# Side-chain swaps in a minibinder against a Fagaceae ADP-ribosyl cyclase

The surface covered by this 83-residue minibinder was a broad hydrophobic patch, built from strands and helices and bordered by more polar loops. It belonged to an ADP-ribosyl cyclase/cyclic ADP-ribose hydrolase from Fagaceae, the beech family. All structures and outcomes here were predicted by computer, and none came from an experiment.

Target sequence: MKRKRASLPSPFSSSTCQQKYDVFLSFRGEDTRNTFMDHLYDALQRTGIITFRDDEGLERGESIASELFKAIEESQFAIIILSKNYVSSKWCLDELAKIIKCRKEMGLTVFPIFYNVDPSDVRKQTGTFEQAFIDHQKCFEDNIKRVETWRATLREVANISGWHLQNR

Starting binder: MKFKEFEKQLSEAEEKLKNDPELGMTARVHVDGSESDDEDEDGSASFELEYKDKNGKRKALILKFEFKDGEVELTEVELKDLN

In silico complex, binder last:
């Protein structure tokens, strides 16, 4: 039996047509594992919604940073799950900065979920976020503008109306 | 988490989005099959986020939740075009 192959675009057409994402999903897997938030990606996939999953902020592949930023630019909607350990990842923070930039410059719709964190702690980088930023200050002394960009980004996302979810 | 507490949190998000018109996004909460006398058994809720994409096309992202044995599960997601 000959399987009917869904038409694949020619390689040249595919290389000039950027893949578009319906949803960009940004989260810290450590904080969401074994919760219904962990199932969000699987549900999006089962539904056929074209989704880019930020696999813990590129910690597995720094060489693909340009692909990540392109994926954000080509996304129609971004869901950001802000959680206890989200800001410990410099790659999640760089990603967040790009998302917020695209919101302001390209009209990307952004929906933050403040998962077991207070938006005021996100805005002020206090509480559970305090130690992470102490560490970032030490680690990036030679690039303090990057840390300041992260702080400004967190203040901006904290001002976006979203879902303050307490699931203990 | 109890169904009423979860519904309250969704309703709070719905209200915040309604009161933030510059966001360009609104939310609607629906409770399906929850009108029985026994609110503690089974139930479902949906959270619909309506927005315009970058091309100006209206879309809705719908998250559907089921409540079983005092626990909430995300069971379905739908993305649909509006107009």

Each trial altered the baseline, meaning the best binder so far, and was judged against it.

## Trial 1: M25->I/E50->P

The binder's loop residue M25 rested on target F77, T109 and F111, while E50, in strand 2, had no lasting partner. The pair of swaps was predicted to diminish binding. No reliable bound arrangement emerged. Proline lacks the amide hydrogen used in strand pairing, making it a suspect, but this trial did not separate the swaps.

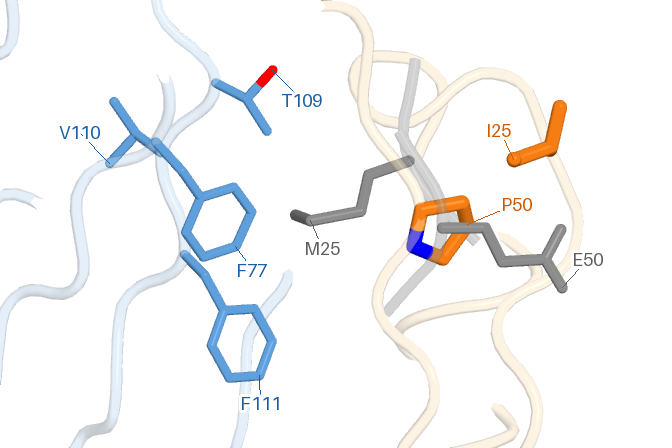
M25->I/E50->P overlaid on the baseline's pose near target F77, T109 and F111, with old side chains gray, new ones orange and target residues blue. Each close-up shows one of several predicted models, with close polar atoms joined by dashes; the text counts only contacts that most of the models share.

## Trial 2: E5->D/E78->Y

E5, in binder helix 1, made no consistent contact, and E78, in strand 4, grazed target I49. This variant was a poorer predicted binder. Its placement was uncertain, leaving the cause unexplained.

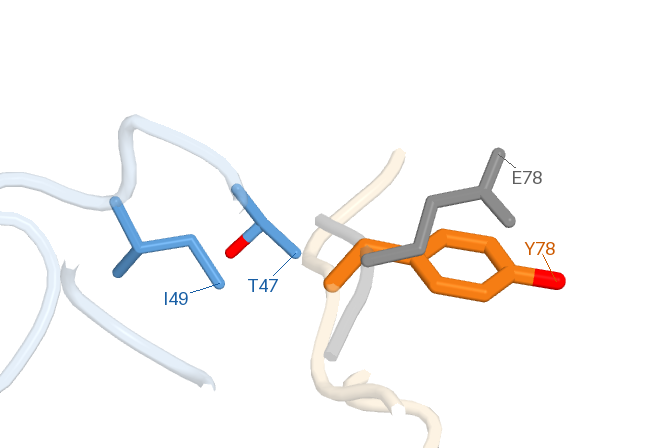
E78->Y beside target T47 and I49.

## Trial 3: M25->I/L79->I

The swap at M25, over target F77, T109 and F111, was now paired with one at L79, which lay against target D22 and I49 from strand 4. Together they were expected to help, and both entered the baseline.

I25 retained target T109 and F111, I79 kept leucine's partners, and binder F47 gained contact with target W163. A branched isoleucine may have steadied the loop, though neither swap could claim the credit alone. The result also cast further suspicion on the proline in trial 1.

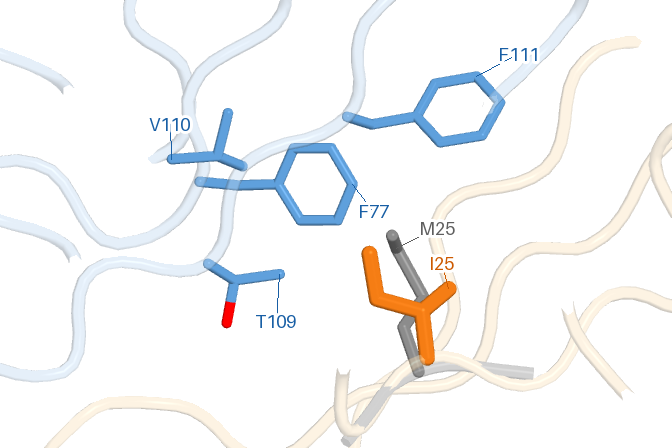
M25->I beside target F77, T109 and F111.

## Trial 4: K16->I

From helix 1, K16 brushed target S161, G162 and H164. Isoleucine was expected to hurt. The complex could not be modelled with confidence; perhaps a rigid, nonpolar side chain suited this polar edge less than a flexible lysine did.

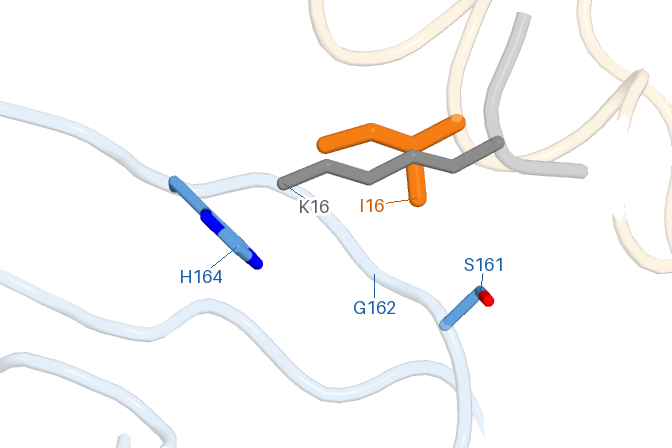
K16->I near target S161, G162 and H164.

## Trial 5: L17->Y

The next helix residue, L17, leaned on target S161. Tyrosine was predicted to be severely damaging. No dependable pose was found, and one possible reason is that the ring needed more room than the site offered.

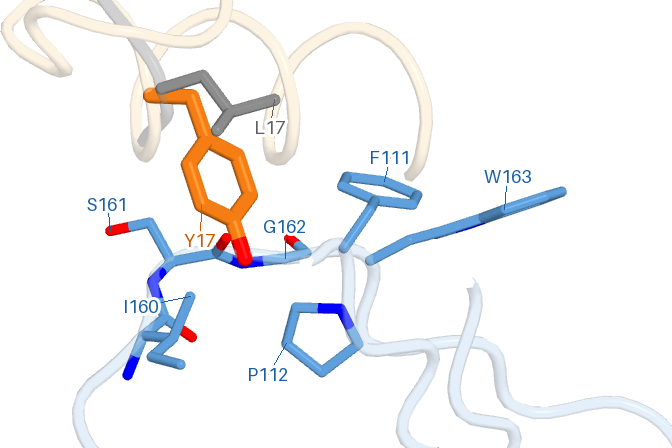
L17->Y overlaid on the baseline's pose near target F111, S161 and W163.

## Trial 6: F6->R

F6, in helix 1, nestled against the target's aromatic F36 and W163. Arginine made a far poorer predicted binder. The variant lacked a convincing placement, plausibly because a charge had replaced a ring within a hydrophobic cluster.

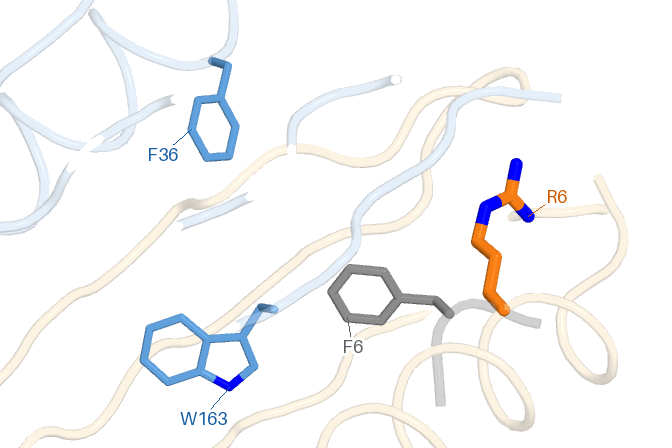
F6->R beside target F36 and W163.

## Trial 7: V72->F

V72, in strand 4, touched target F36. Phenylalanine was predicted to boost binding and was carried forward. Its ring kept that contact and extended to target L165, suggesting that there was room for more hydrophobic bulk than valine supplied.

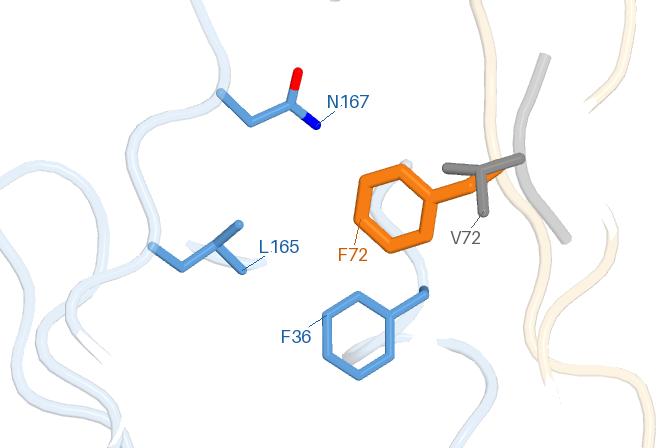
V72->F among target F36, L165 and N167.

## Trial 8: I79->L

This swap restored the starting leucine where I79 met target D22 and I49. The result was a better predicted binder and became the baseline. The partners were unchanged, so any advantage in shape was not evident from the contacts. In hindsight, I25 had probably supplied the gain in trial 3.

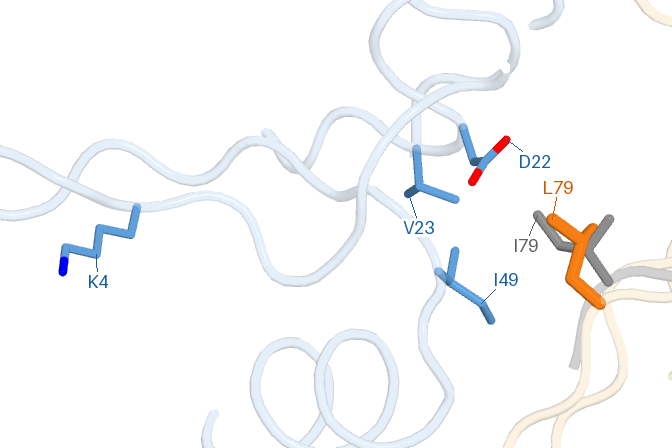
I79->L near target D22 and I49.

## Trial 9: I25->H

In its loop, I25 sat on target T109 and F111. Histidine was expected to hurt badly. No trustworthy complex resulted. Since methionine and isoleucine had both been accommodated, the polar ring was probably a poor match for this largely nonpolar spot.

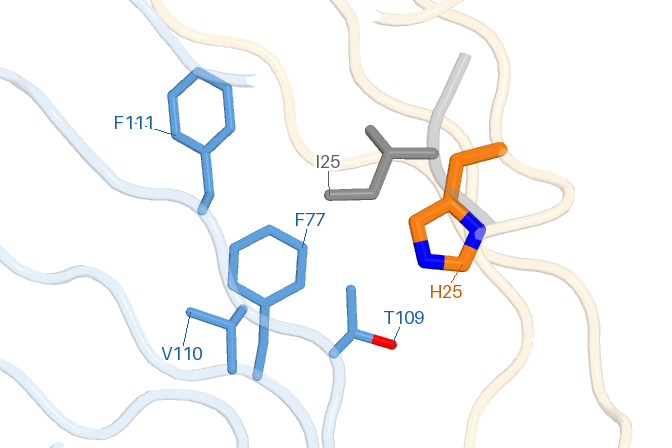
I25->H beside target F77, T109 and F111.

## Trial 10: L23->N

L23, in the same binder loop, lay across target I160 and S161. Asparagine was predicted to be highly advantageous and joined the baseline.

N23 formed a hydrogen bond to the backbone of target S161. Its neighbors engaged that serine as well: binder K16 bonded to it through its own backbone, while binder D20 pressed against it and bonded to the serine's backbone. Exposed backbone groups need polar partners, which a leucine side chain cannot provide, so the small amide probably helped organize a local network.

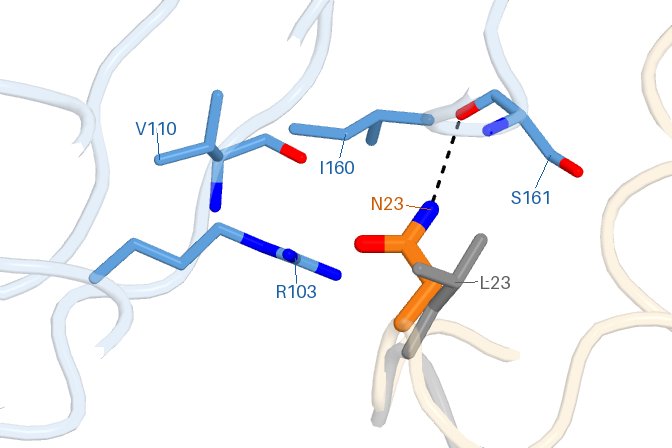
L23->N near target R103, I160 and S161.

## Trial 11: E5->N

E5, in helix 1, now skimmed target Q166. Asparagine was predicted to be tolerated, with no clear gain, and was not kept. N5 found no regular partner, and binder F72 lost touch with target N167. Apparently neither contact mattered much.

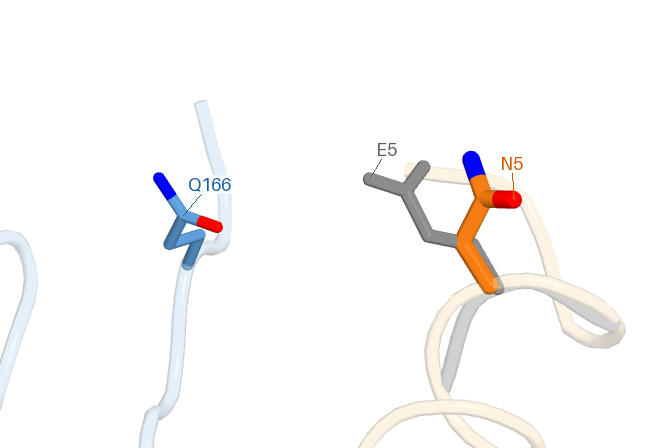
E5->N beside target Q166.

## Trial 12: D53->E/F72->W

D53, in strand 2, touched target Q76, and F72, in strand 4, covered target F36, L165 and N167. Predicted binding was essentially unchanged, so the baseline stood.

E53 still met target Q76 but approached the like charge of target D22, and W72 had no stable contact. Meanwhile, binder L74 reached target H39, and the backbone of binder T75 hydrogen-bonded to target R46. Gains and losses may have cancelled.

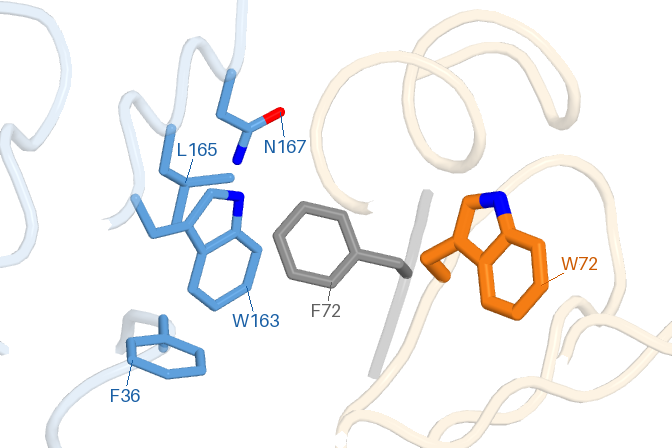
F72->W among target F36, W163, L165 and N167.

## Trial 13: L10->Y/F47->L

L10 in helix 1 and F47 in strand 2 both bore on target W163, with F47 also meeting target F111. The combination was predicted to diminish binding sharply.

Y10 stayed against W163, but L47 scarcely reached either target ring, and binder F72 lost target N167. New contacts from strand 4 to target H39, R46 and I49 did not compensate. A gap at binder position 47, crowding at position 10, or both could have been responsible.

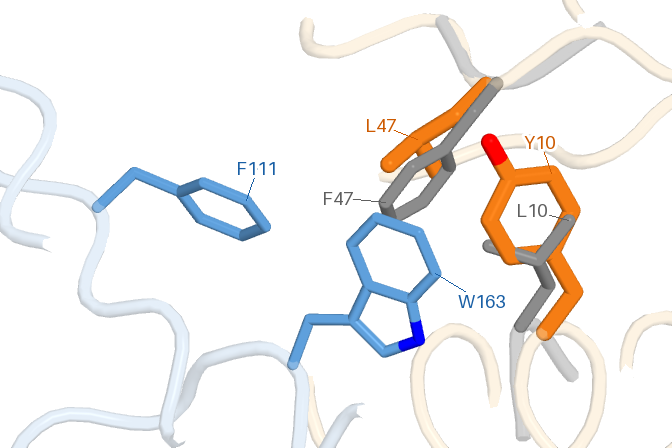
L10->Y/F47->L beside target F111 and W163.

## Trial 14: D20->E

The binder's loop residue D20 lay against target S161, hydrogen-bonding to its side chain and backbone. Glutamate was expected neither to help nor to hurt, and D20 stayed.

E20 preserved only the side-chain bond. Binder K16, K54 and F72 also lost contacts with target S161, Q19 and N167, respectively. An acid that still reached the serine may have been enough.

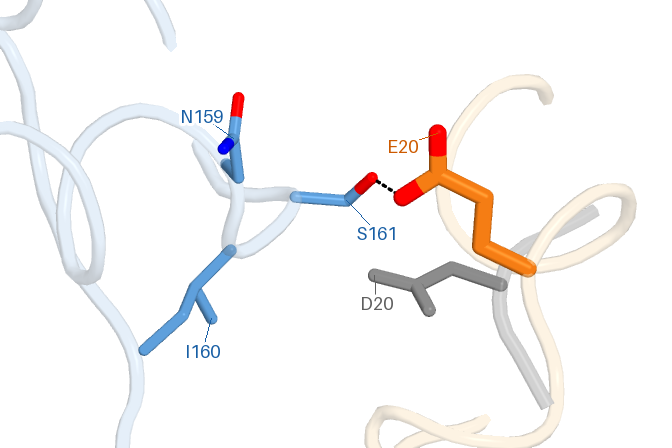
D20->E near target N159, I160 and S161.

## Trial 15: I25->E/V77->T

Loop residue I25 now contacted target F77, T109 and F111. Binder V77, in strand 4, fitted against target A43 and L44, its backbone hydrogen-bonding to target T47. These swaps were predicted to be very damaging. The binder could not be placed reliably. Both put polar groups on hydrophobic surface, where shedding water was probably costly, but their separate effects were unknown.

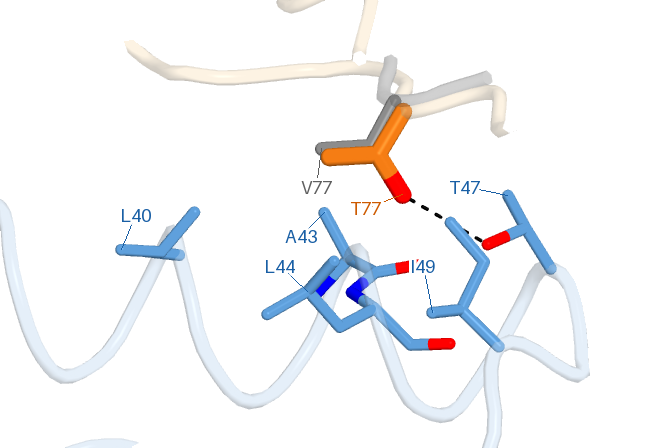
V77->T among target A43, L44, T47 and I49.

## Trial 16: A13->M/D37->K

A13, in helix 1, abutted target W163, whereas D37, in a binder loop, had no persistent contact. The pair was predicted to be tolerated without benefit and was not adopted. M13 reached target F111 as well as W163, K37 remained unengaged, and binder K16 lost its backbone bond to target S161. The extra packing may have merely offset that loss.

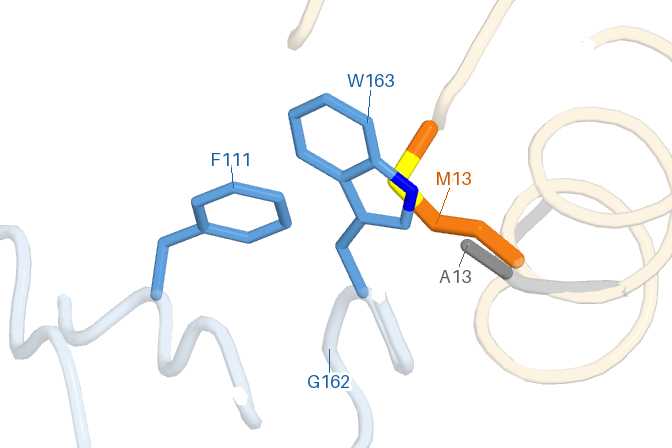
A13->M beside target F111, G162 and W163.

## Trial 17: N23->M

From its loop, N23 hydrogen-bonded to the backbone of target S161. Methionine gave a poorer predicted binder.

M23 lay on target I160 and S161 much as leucine had. The backbone bonds linking binder K16 and D20 to that serine disappeared, as did the contact of binder K54 with target Q19. This supported the inference that position 23 benefited more from hydrogen bonding than from hydrophobic cover.

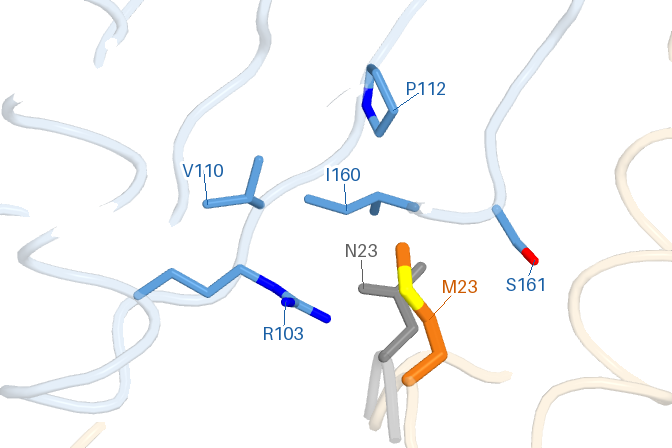
N23->M near target R103, I160 and S161.

## Trial 18: L63->R

L63, in strand 3, made only glancing contact with target L40. Arginine was predicted to be damaging. It lightly touched target F111, I113 and W163, while binder F72 lost target N167 and binder V77 lost its backbone bond to target T47. An unpaired charge in these hydrophobic surroundings may have unsettled the neighboring strand.

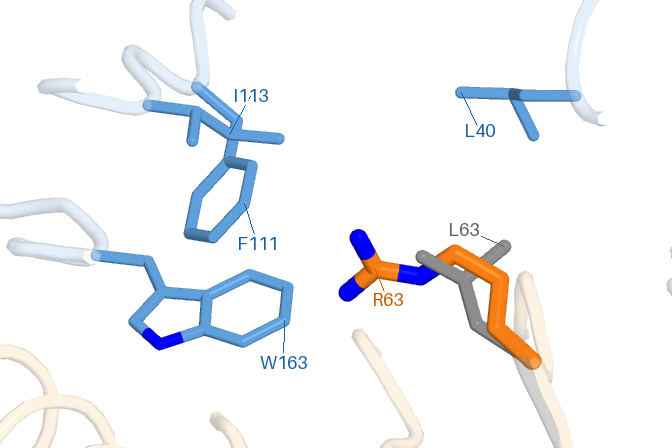
L63->R among target L40, F111, I113 and W163.

## The final design and what the target favored

The best design was the baseline set in trial 10, carrying M25->I/V72->F/L23->N. It was a far better predicted binder than the start, with a confidently modelled interface.

Final binder: MKFKEFEKQLSEAEEKLKNDPENGITARVHVDGSESDDEDEDGSASFELEYKDKNGKRKALILKFEFKDGEFELTEVELKDLN

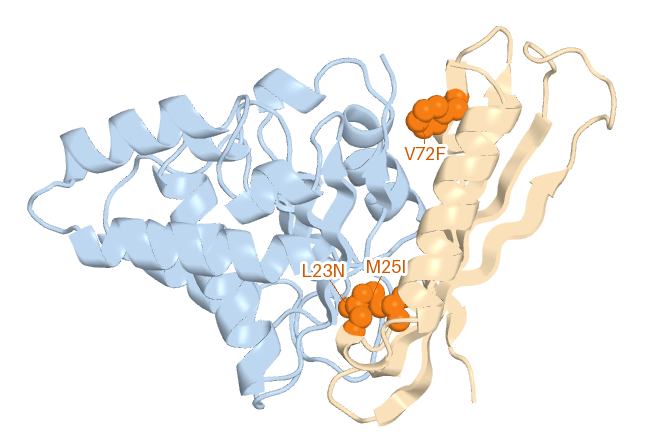
The whole final complex, with the target pale blue, the binder pale orange and the side chains from L23->N/M25->I/V72->F as orange spheres.

The predictions favored a hydrophobic center. Binder F6, L10, A13, F47 and F65 surrounded target W163, while binder I25, L49, Y51 and L61 covered the area around target F77 and F111. Along strand 4, the preferred residues were an aromatic at 72 and leucine at 79, with nonpolar L74 and V77 facing a target helix. Several of these positions were never varied alone, so their roles rested mainly on modelled contacts.

At the rim, the predictions favored hydrogen-bonding partners for target S161: asparagine at binder position 23 and either acid at 20. Binder Q9 and K54, both untested, bonded to target backbone elsewhere along the edge.

The changes to avoid, by these predictions, were arginine at binder position 6 or 63, polar side chains at 25, tyrosine at 17, isoleucine at 16 and hydrophobic residues at 23, along with the L10->Y/F47->L pair and probably proline in strand 2.